Side-chain replacements in a nanobody against a Mov34/MPN/PAD-1 family protein

The target was a Mov34/MPN/PAD-1 family protein from Cyanophyceae, with this sequence: MALHLSAEHLRAIRQHGEQAFPYEGCGILIGELKGADKIVHELWAVANTWDQAENPLADGESSRRRFLIDPADFKRANDHAVRKGLGILGTYHSHPNHAAVPSEFDRQHAFPWGFSCVIVSVREGKAEEVASWVLDEQEQPQREPMQIWEDKSLPSLVARAG

The starting nanobody, numbered sequentially along its chain rather than by an antibody scheme, was: QVQLQESGGGLVQAGGSLRLSCAASGSIIRFGAAGWYRQAPGKEREFVAGISSRGSTLYADSVKGRFTISRDNAKNTVYLQMNSLKPEDTAVYYCAVSFPFYEDDLRRLRVRVYYWGQGTQVTVSS

This is the structural model for those sequences.
């Protein structure tokens, strides 16, 4: 039961986190399920819309500590994924100057049941740990194993696993 | 292709009950906010009920206590149980899905609907 990413995917997540610093960067994971494994095919970097005036989750924090993905970006990503026979697997976001661990806000808001929540810690503009999380049946975050493949093709990961 | 397929509509006498179902291809209902809208002849489409990705519910005042929305994630289906039906409930009922998965996604469902069903007719006779 693992999230499978290429080295290129991991690099893109880290790079987006560094580029967004000191704000949270975020994006959408698109791919497929293979049994209990999640195979990422594409990443969609999207704008963090937390600071926009019509944020229904506003709580006094800014996009330095929060992220919000516009529902239109989710729809666009979902339409694209469905056309390719794929689906949304989860999201990623960065934690400027904090560990790659879900906050209580993340636990409450960033985990539709079954989604992976990938977090990159970015300390003083440099990406550090990347970790993936899922909620268990008690809605508590659990570390999801990540497998990072050095070759550049996830179809070859699927073929090698068969 | 995401497709929303409603069923369960029909003709019923006042005071009766109907159960509407909306099934989706893919996993959209499981991960999105889902709900029901209705449109009576000569009126604008109006919100009836919604259920968030995590199961929170919201109802229009006109149906509170009479209608119950629920979801079955294993079947990727949302249901509307309609009890104590009145002639005023006569309308075409549309399944609707919106894509935020955050706690406040019911507000977004009421403001922005991204996928619509084709509708099912509910007729309540006197």
């Amino acid at each position: 039961m693992a999230l499978h990413l290429s080295a290129e995917h991991l690099r893109a997540i880290r790079q987006h986190g560094e580029q967004a610093f000191p704000y949270e960067g975020c994006g959408i994971l698109i791919g497929e399920l293979k049994g209990a494994d999640k195979i990422v095919h594409e990443l969609w970097a999207v704008a963090n819309t937390w600071d926009q005036a019509e944020n229904p989750l506003a709580d006094g924090e800014s996009s330095r500590r929060r992220f919000l993905i516009d529902p239109a970006d989710f729809k666009r990503a979902n339409d694209h994924a469905v056309r390719k026979g794929l689906g949304i697997l989860g999201t990623y976001h960065s934690h400027p100057n904090h560990a790659a661990v879900p906050s209580e806000f993340d636990r409450q808001h960033a985990f539709p049941w079954g989604f992976s929540c990938v977090i990159v810690s970015v300390r003083e503009g440099k990406a550090e740990e990347v970790a993936s999380w899922v909620l268990d049946e008690q809605e508590q975050p659990q570390r999801e194993p990540m497998q990072i493949w050095e070759d550049k093709s996830l179809p070859s990961l699927v073929a090698r696993a068969g | 292709q995401v497709q929303l397929q409603e069923s369960g509509g029909g003709l019923v006498q006042a005071g009766g009950s109907l159960r509407l179902s909306c099934a989706a291809s893919g996993s959209i209902i499981r991960f999105g906010a889902a709900g029901w809208y209705r449109q009576a002849p000569g009126k604008e489409r109006e919100f009836v009920a919604g259920i968030s990705s995590r199961g929170s519910t919201l109802y229009a005042d006109s149906v509170k206590g009479r209608f119950t929305i629920s979801r079955d994630n294993a079947k990727n289906t949302v249901y509307l149980q309609m009890n104590s039906l009145k002639p005023e409930d006569t309308a075409v009922y549309y399944c609707a899905v919106s894509f935020p998965f955050y706690e406040d996604d019911l507000r977004r469902l009421r403001v922005r609907v991204y996928y619509w069903g084709q509708g099912t007719q509910v007729t309540v006779s006197s």

All structures and binding changes below were computed rather than measured, with each variant judged by its predicted interface.

1. I29->Y, in CDR1, scored below the starting design. Binder I29 had made no consistent contact with the target, and with tyrosine in its place the complex could not be modelled with confidence. The contacts therefore offered no explanation, and the starting design remained the reference.

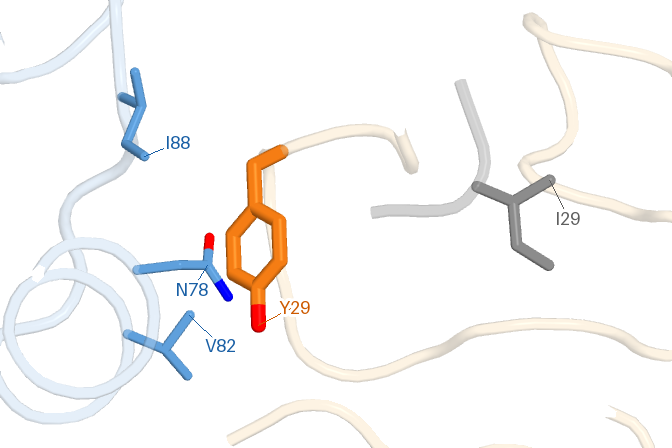
I29->Y near target N78, V82 and I88, with the variant overlaid on the earlier pose, the old side chain in gray, the new one in orange and target residues in blue. Here and below, any dashes link polar atoms that lie close in one sampled model; only those that persist from model to model count as bonds in the text.

2. Y102->Q + R112->E, both in CDR3, scored above the reference. Binder Y102 had only grazed target L68 and I69. Glutamine hydrogen-bonded to the backbone of target F67 and I69 and lay against F67, L68 and H109, while its own backbone bonded to H109. Binder E103 also came to rest on target P56. A flexible amide can both donate and accept hydrogen bonds, which plausibly suited the exposed backbone of this target loop. Position 112 made no regular contact with either charge, although its share in the gain was not tested separately. Both replacements were carried forward.

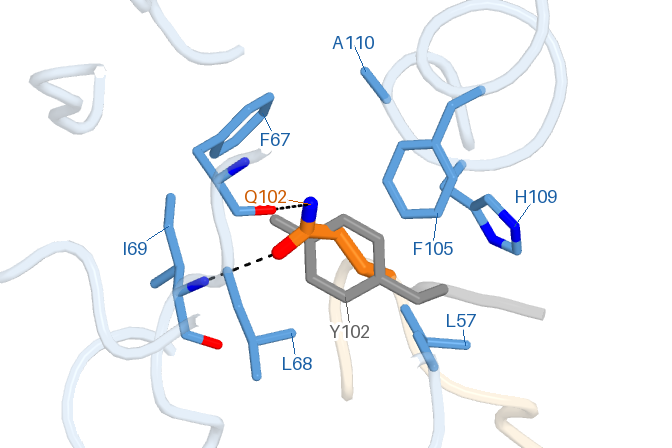
Y102->Q among target L57, F67, L68, I69, H109 and A110.

3. With I28->L + P100->L, the variant scored above the reference. In CDR3, binder P100 had scarcely reached target W113, whereas leucine packed against target P71, a nonpolar ring suited to an aliphatic partner. In CDR1, position 28 exchanged packing on target L86 and G87 for a glancing approach to N78 and V82. Binder R54 gained a hydrogen bond to the backbone of target R107, despite their like charges, and binder F101 lost target I69, T91 and A110. The new contact with P71 may have helped, but the effects were mixed and neither replacement was isolated. This variant became the reference.

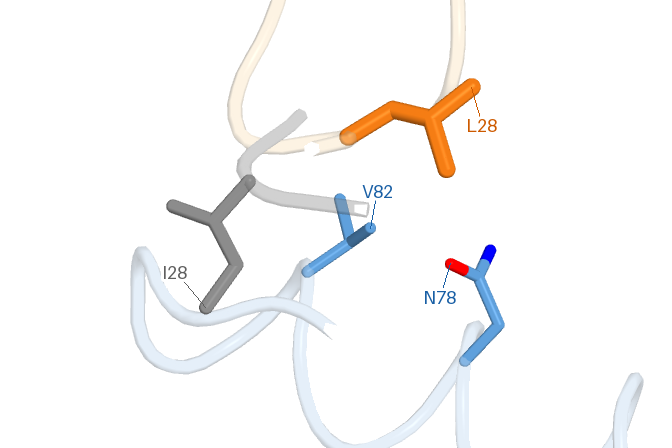
I28->L beside target N78 and V82, with the old binder overlaid on the new pose.

4. S27->F + Y115->H scored below the reference. Binder S27 had rested on target G85, and binder Y115, in CDR3, had hydrogen-bonded to target N78 and D79. Neither new side chain held a lasting contact, and the nanobody shifted on the target. Histidine can form hydrogen bonds but is shorter than tyrosine, so it may have fallen short of the polar pair on the target helix. The phenylalanine could also have contributed, and neither replacement was kept.

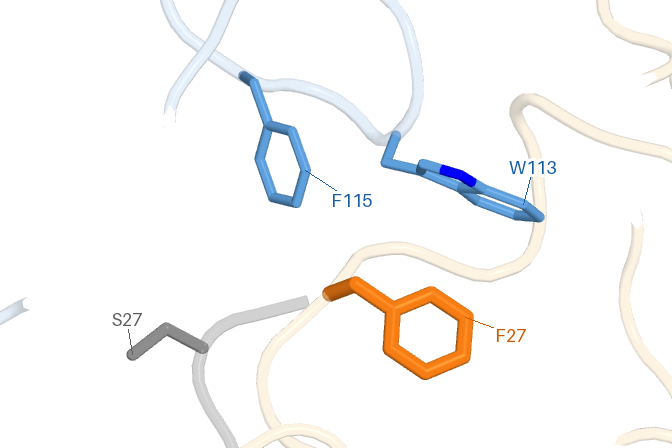
S27->F with target W113 and F115, the old binder being overlaid on the new pose.

5. The CDR3 pair F101->I + Y114->F scored far below the reference. Binder F101 had sat against target F74, P112 and F115, and binder Y114 against target P71 and K75. No reliable pose emerged for the variant. Exchanging a flat ring for a shorter, branched side chain in an aromatic patch was a plausible cause, though it could not be separated from the loss of the tyrosine hydroxyl. The reference stood.

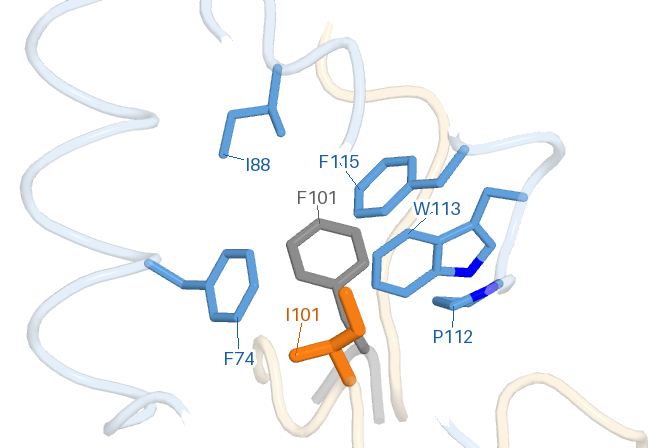
F101->I near target F74, I88, P112, W113 and F115.

6. R30->S + S53->T + F101->I gave a variant that scored far below the reference. Binder R30, though close to the like charge of target K38, had packed along target W113, G114 and F115 and hydrogen-bonded to the G114 backbone. Serine retained only W113. In CDR2, threonine lost the contact that S53 had made with target P112, while binder Q102 gained packing on target F67. Isoleucine at 101 still touched target F74, P112 and F115, but touching the same residues need not mean filling the space equally well. Its presence in this variant and the last cast suspicion on it, although the shortened residue 30 was also a likely cost. All were discarded.

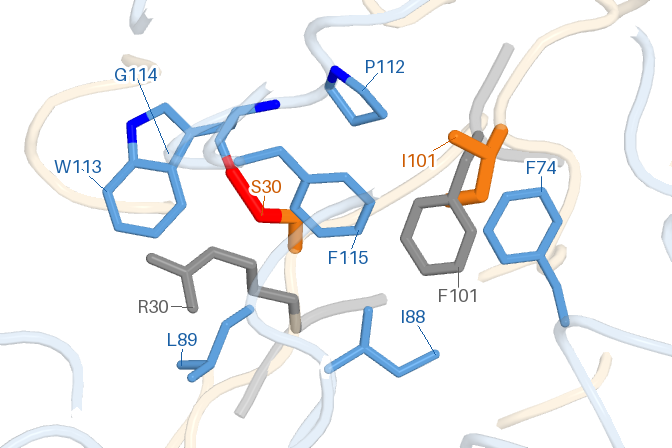
R30->S and F101->I with target F74, I88, L89, P112, W113, G114 and F115.

7. On its own, Y114->A scored above the reference. The tyrosine had covered target P71 and K75, and alanine kept only K75. Across the interface, binder L28 gained packing on target L33. The ring was evidently dispensable, and removing it may have let the nanobody settle more comfortably against the target helix. Alanine was retained in the new reference.

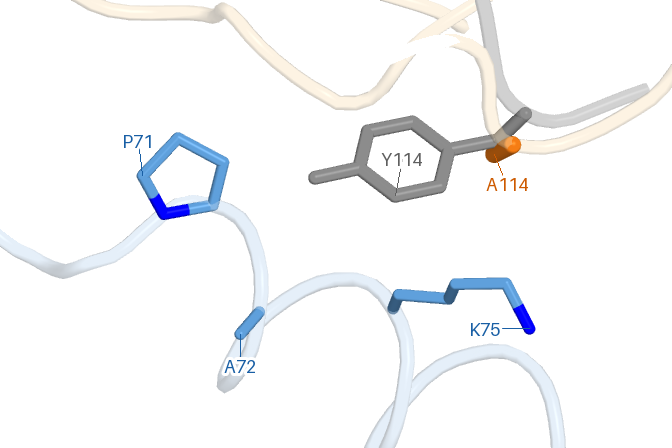
Y114->A beside target P71, A72 and K75.

8. The combination R30->Y + R54->L + L100->F scored far below the reference. Binder Y30 kept the packing on target W113 and F115, and binder F100 stayed on target P71. The clearest change was in CDR2, where R54, despite lying near target R107, had formed a salt bridge with target E139, packed on Q108 and hydrogen-bonded to its backbone. Leucine could supply neither polar interaction and only brushed Q108. Binder V113 and Y115 gained packing along the target helix, but binder L28 lost target L86, F99 lost K75, and Q102 lost its backbone bond to H109. Removal of the arginine was a reasonable, unproven explanation, and the reference was unchanged.

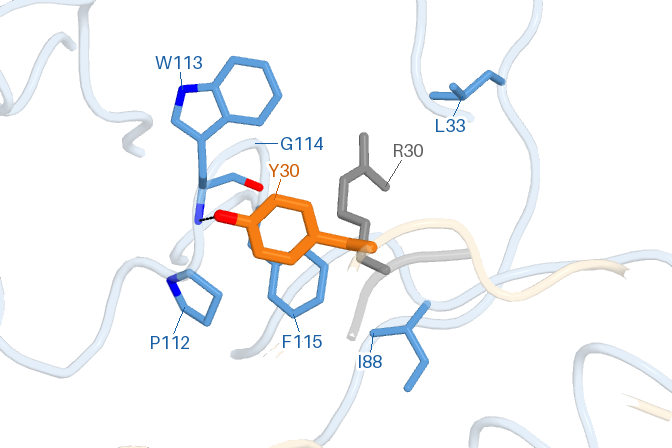
R30->Y near target L33, I88, P112, W113, G114 and F115.

9. Q102->F + R108->L + A114->D, all in CDR3, scored far below the reference. Binder Q102 had hydrogen-bonded to the backbone of target F67 and I69, R108 had lightly touched target P71, and A114 had rested on target K75. The variant could not be placed with confidence, so its contacts were unknown. A phenylalanine side chain cannot reproduce the hydrogen bonds of an amide, which made position 102 a likely contributor. None of the replacements was adopted.

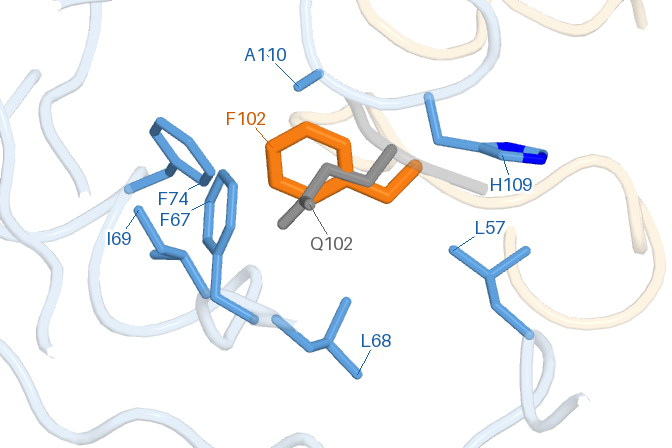
Q102->F among target L57, F67, L68, I69, F74, H109 and A110.

10. The single replacement S27->V scored below the reference. Serine had no persistent contact at this stage, and valine merely skimmed target N78. The rest of CDR1 changed more: binder L28 lost target L33 and L86, and binder R30 lost target F115, which binder F31 picked up. With these neighbours, the branched side chain appeared to disturb the loop without finding a nonpolar partner of its own. Serine stayed in the reference.

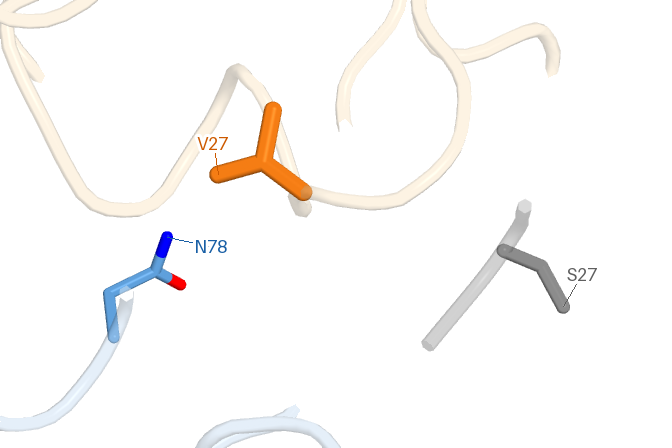
S27->V beside target N78, with the old binder overlaid on the new pose.

11. L100->I scored below the reference. Both isomers packed on target P71. The variant gained a salt bridge from binder R110 to target D70, and binder V113 reached target P71 and A72. In CDR1, however, L28 lost target L33 and L86, and R30 lost target F115. Branching nearer the backbone may have adjusted CDR3 in a way that favored one side of the interface at the expense of the other. Leucine was kept.

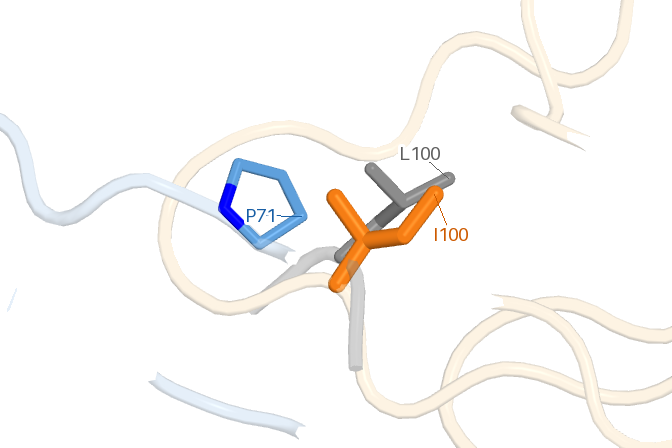
L100->I against target P71.

12. With L28->I + F99->L + Q102->Y, the design scored far below the reference. Binder L28 had packed on target L33, L86 and G87, and isoleucine held none of them. Leucine at 99 kept target K75 and N78 but no longer reached F74. Tyrosine at 102 spread over target L57, L68, H109 and A110 and retained a hydrogen bond to the I69 backbone, but the bonds to F67 and H109 disappeared. Binder R54 also lost its bond to target Q108, and binder E103 left target P56. The broader packing at 102 apparently could not offset these scattered losses, and the variant was set aside.

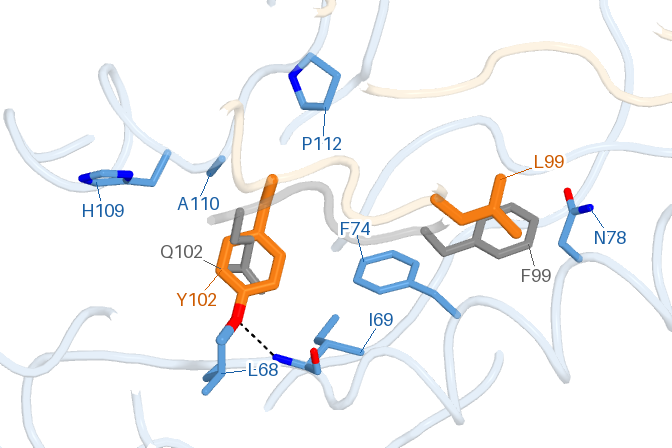
Q102->Y and F99->L with target L68, I69, F74, N78, H109, A110 and P112.

13. E103->M + Y115->F scored far below the reference. Binder E103 had lain against target P56, and Y115 had hydrogen-bonded to target N78 and D79. The prediction yielded no dependable pose. Phenylalanine lacks the hydroxyl that tyrosine uses for such bonds, so the result agreed with the decline seen with histidine at 115. Both variants carried a second replacement, however, which left this an inference. The reference was retained.

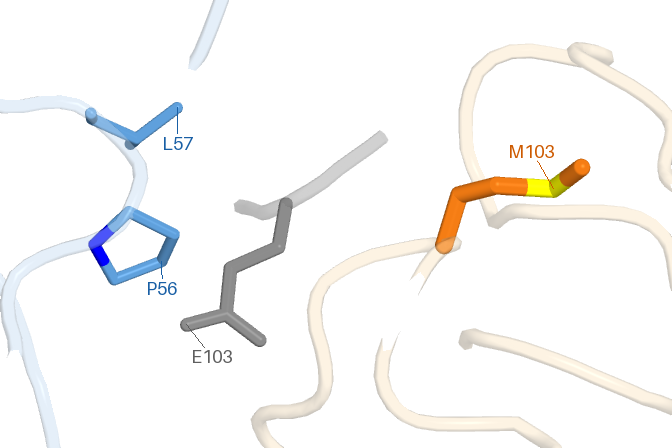
E103->M near target P56 and L57, with the variant overlaid on the earlier pose.

14. The adjacent replacements L100->T + F101->H scored below the reference. Threonine remained on target P71. Histidine kept target F74, P112 and F115, added F67, T91 and A110, and hydrogen-bonded to the A110 backbone. The pose moved, with binder F99 reaching target I88, Q102 reaching F67, and F31 taking over from R30 on target F115. Wider contact thus brought no improvement, perhaps because both new side chains were more polar than these largely nonpolar surfaces favored. Neither was carried forward.

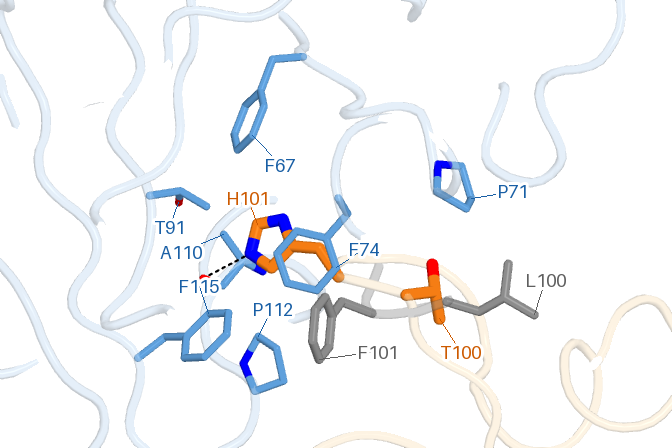
F101->H and L100->T with target F67, P71, F74, T91, A110, P112 and F115.

15. F101->W + A114->D scored below the reference. Tryptophan kept target F74 and P112 and extended to F67, I69, T91 and A110, but gave up F115. Aspartate packed on target K75 as alanine had, with no salt bridge seen despite the opposite charges. Binder L28 lost target L86, and binder L100 lost target P71. The larger ring may have sat differently and displaced its neighbour, though a cost from the aspartate was also possible. The reference did not change.

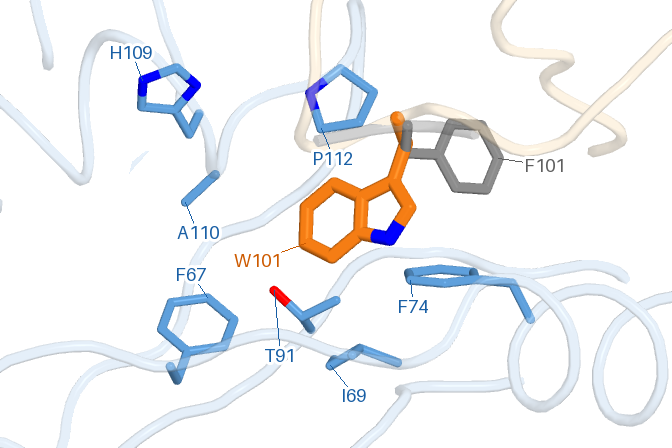
F101->W among target F67, I69, F74, T91, H109, A110 and P112.

16. S27->V + I29->Y + S53->F scored above the reference. Binder positions 27 and 53 had lacked stable contacts, but valine now packed on target L86 and phenylalanine on target P112 and W113. Position 29 moved from target V82 to L33. Binder L28 relinquished L33 and L86 to these neighbours, binder N73 in the framework left target W113, and binder E112 gained target P71. Valine 27 and tyrosine 29 had each scored below their references when tried alone, so their effects evidently depended on context. They may have repacked CDR1 together, or the new ring at 53 may have outweighed their cost. All were kept.

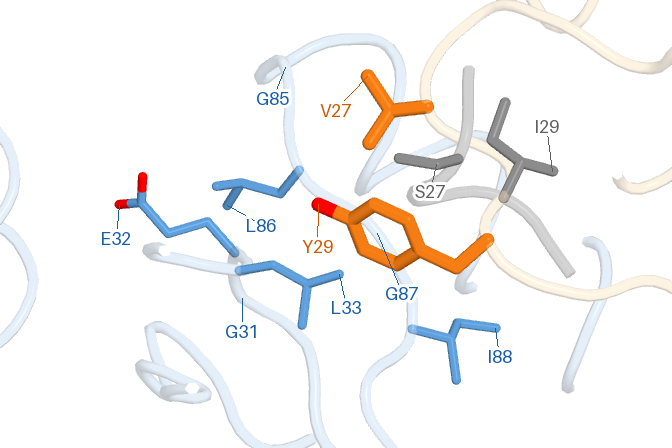
I29->Y and S27->V beside target G31, E32, L33, G85, L86, G87 and I88.

Variant 16 was the best overall. It scored far above the starting design, and its interface was predicted with confidence. It carried S27->V + I28->L + I29->Y + S53->F + P100->L + Y102->Q + R112->E + Y114->A, giving this sequence: QVQLQESGGGLVQAGGSLRLSCAASGVLYRFGAAGWYRQAPGKEREFVAGISFRGSTLYADSVKGRFTISRDNAKNTVYLQMNSLKPEDTAVYYCAVSFLFQEDDLRRLRVEVAYWGQGTQVTVSS

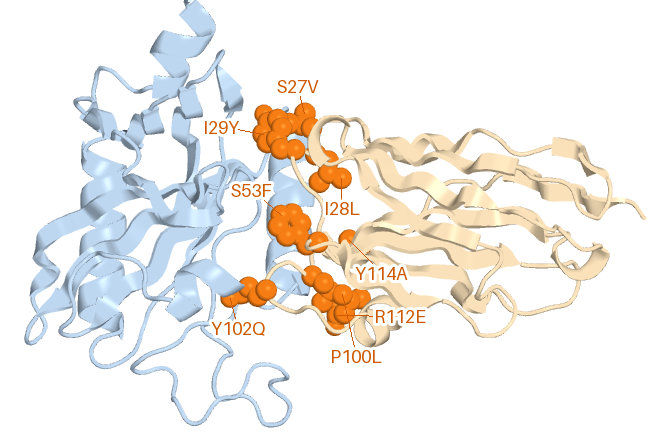
The final complex, with the target in pale blue, the binder in pale orange and the side chains that differ from the start as orange spheres.

The predictions favored a binder with a nonpolar CDR3 core. Binder F99 lay along target P71, F74, K75 and N78, L100 rested on P71, and F101 met F74, P112 and F115. Polar groups flanked this core: Q102 bonded to the backbone of target F67 and I69, Y115 to target N78 and D79, and R54 to the backbone of target Q108. Binder E103 lay on target P56 and L57, and a small alanine at 114 was preferred to tyrosine beside target K75. At the margins, the best design placed V27 on target L86, Y29 on L33, R30 on W113 and F53 on P112 and W113, with the replacements at 27, 29 and 53 favored only as a set.

The predictions argued against isoleucine at binder position 100 and, on evidence from combined replacements, against changing the phenylalanines at 99 and 101, shortening R30, or removing the hydrogen-bonding groups at 54, 102 and 115. Added bulk or extra contacts were no sure route to better predicted binding, particularly when they came at the cost of CDR1 packing on the target.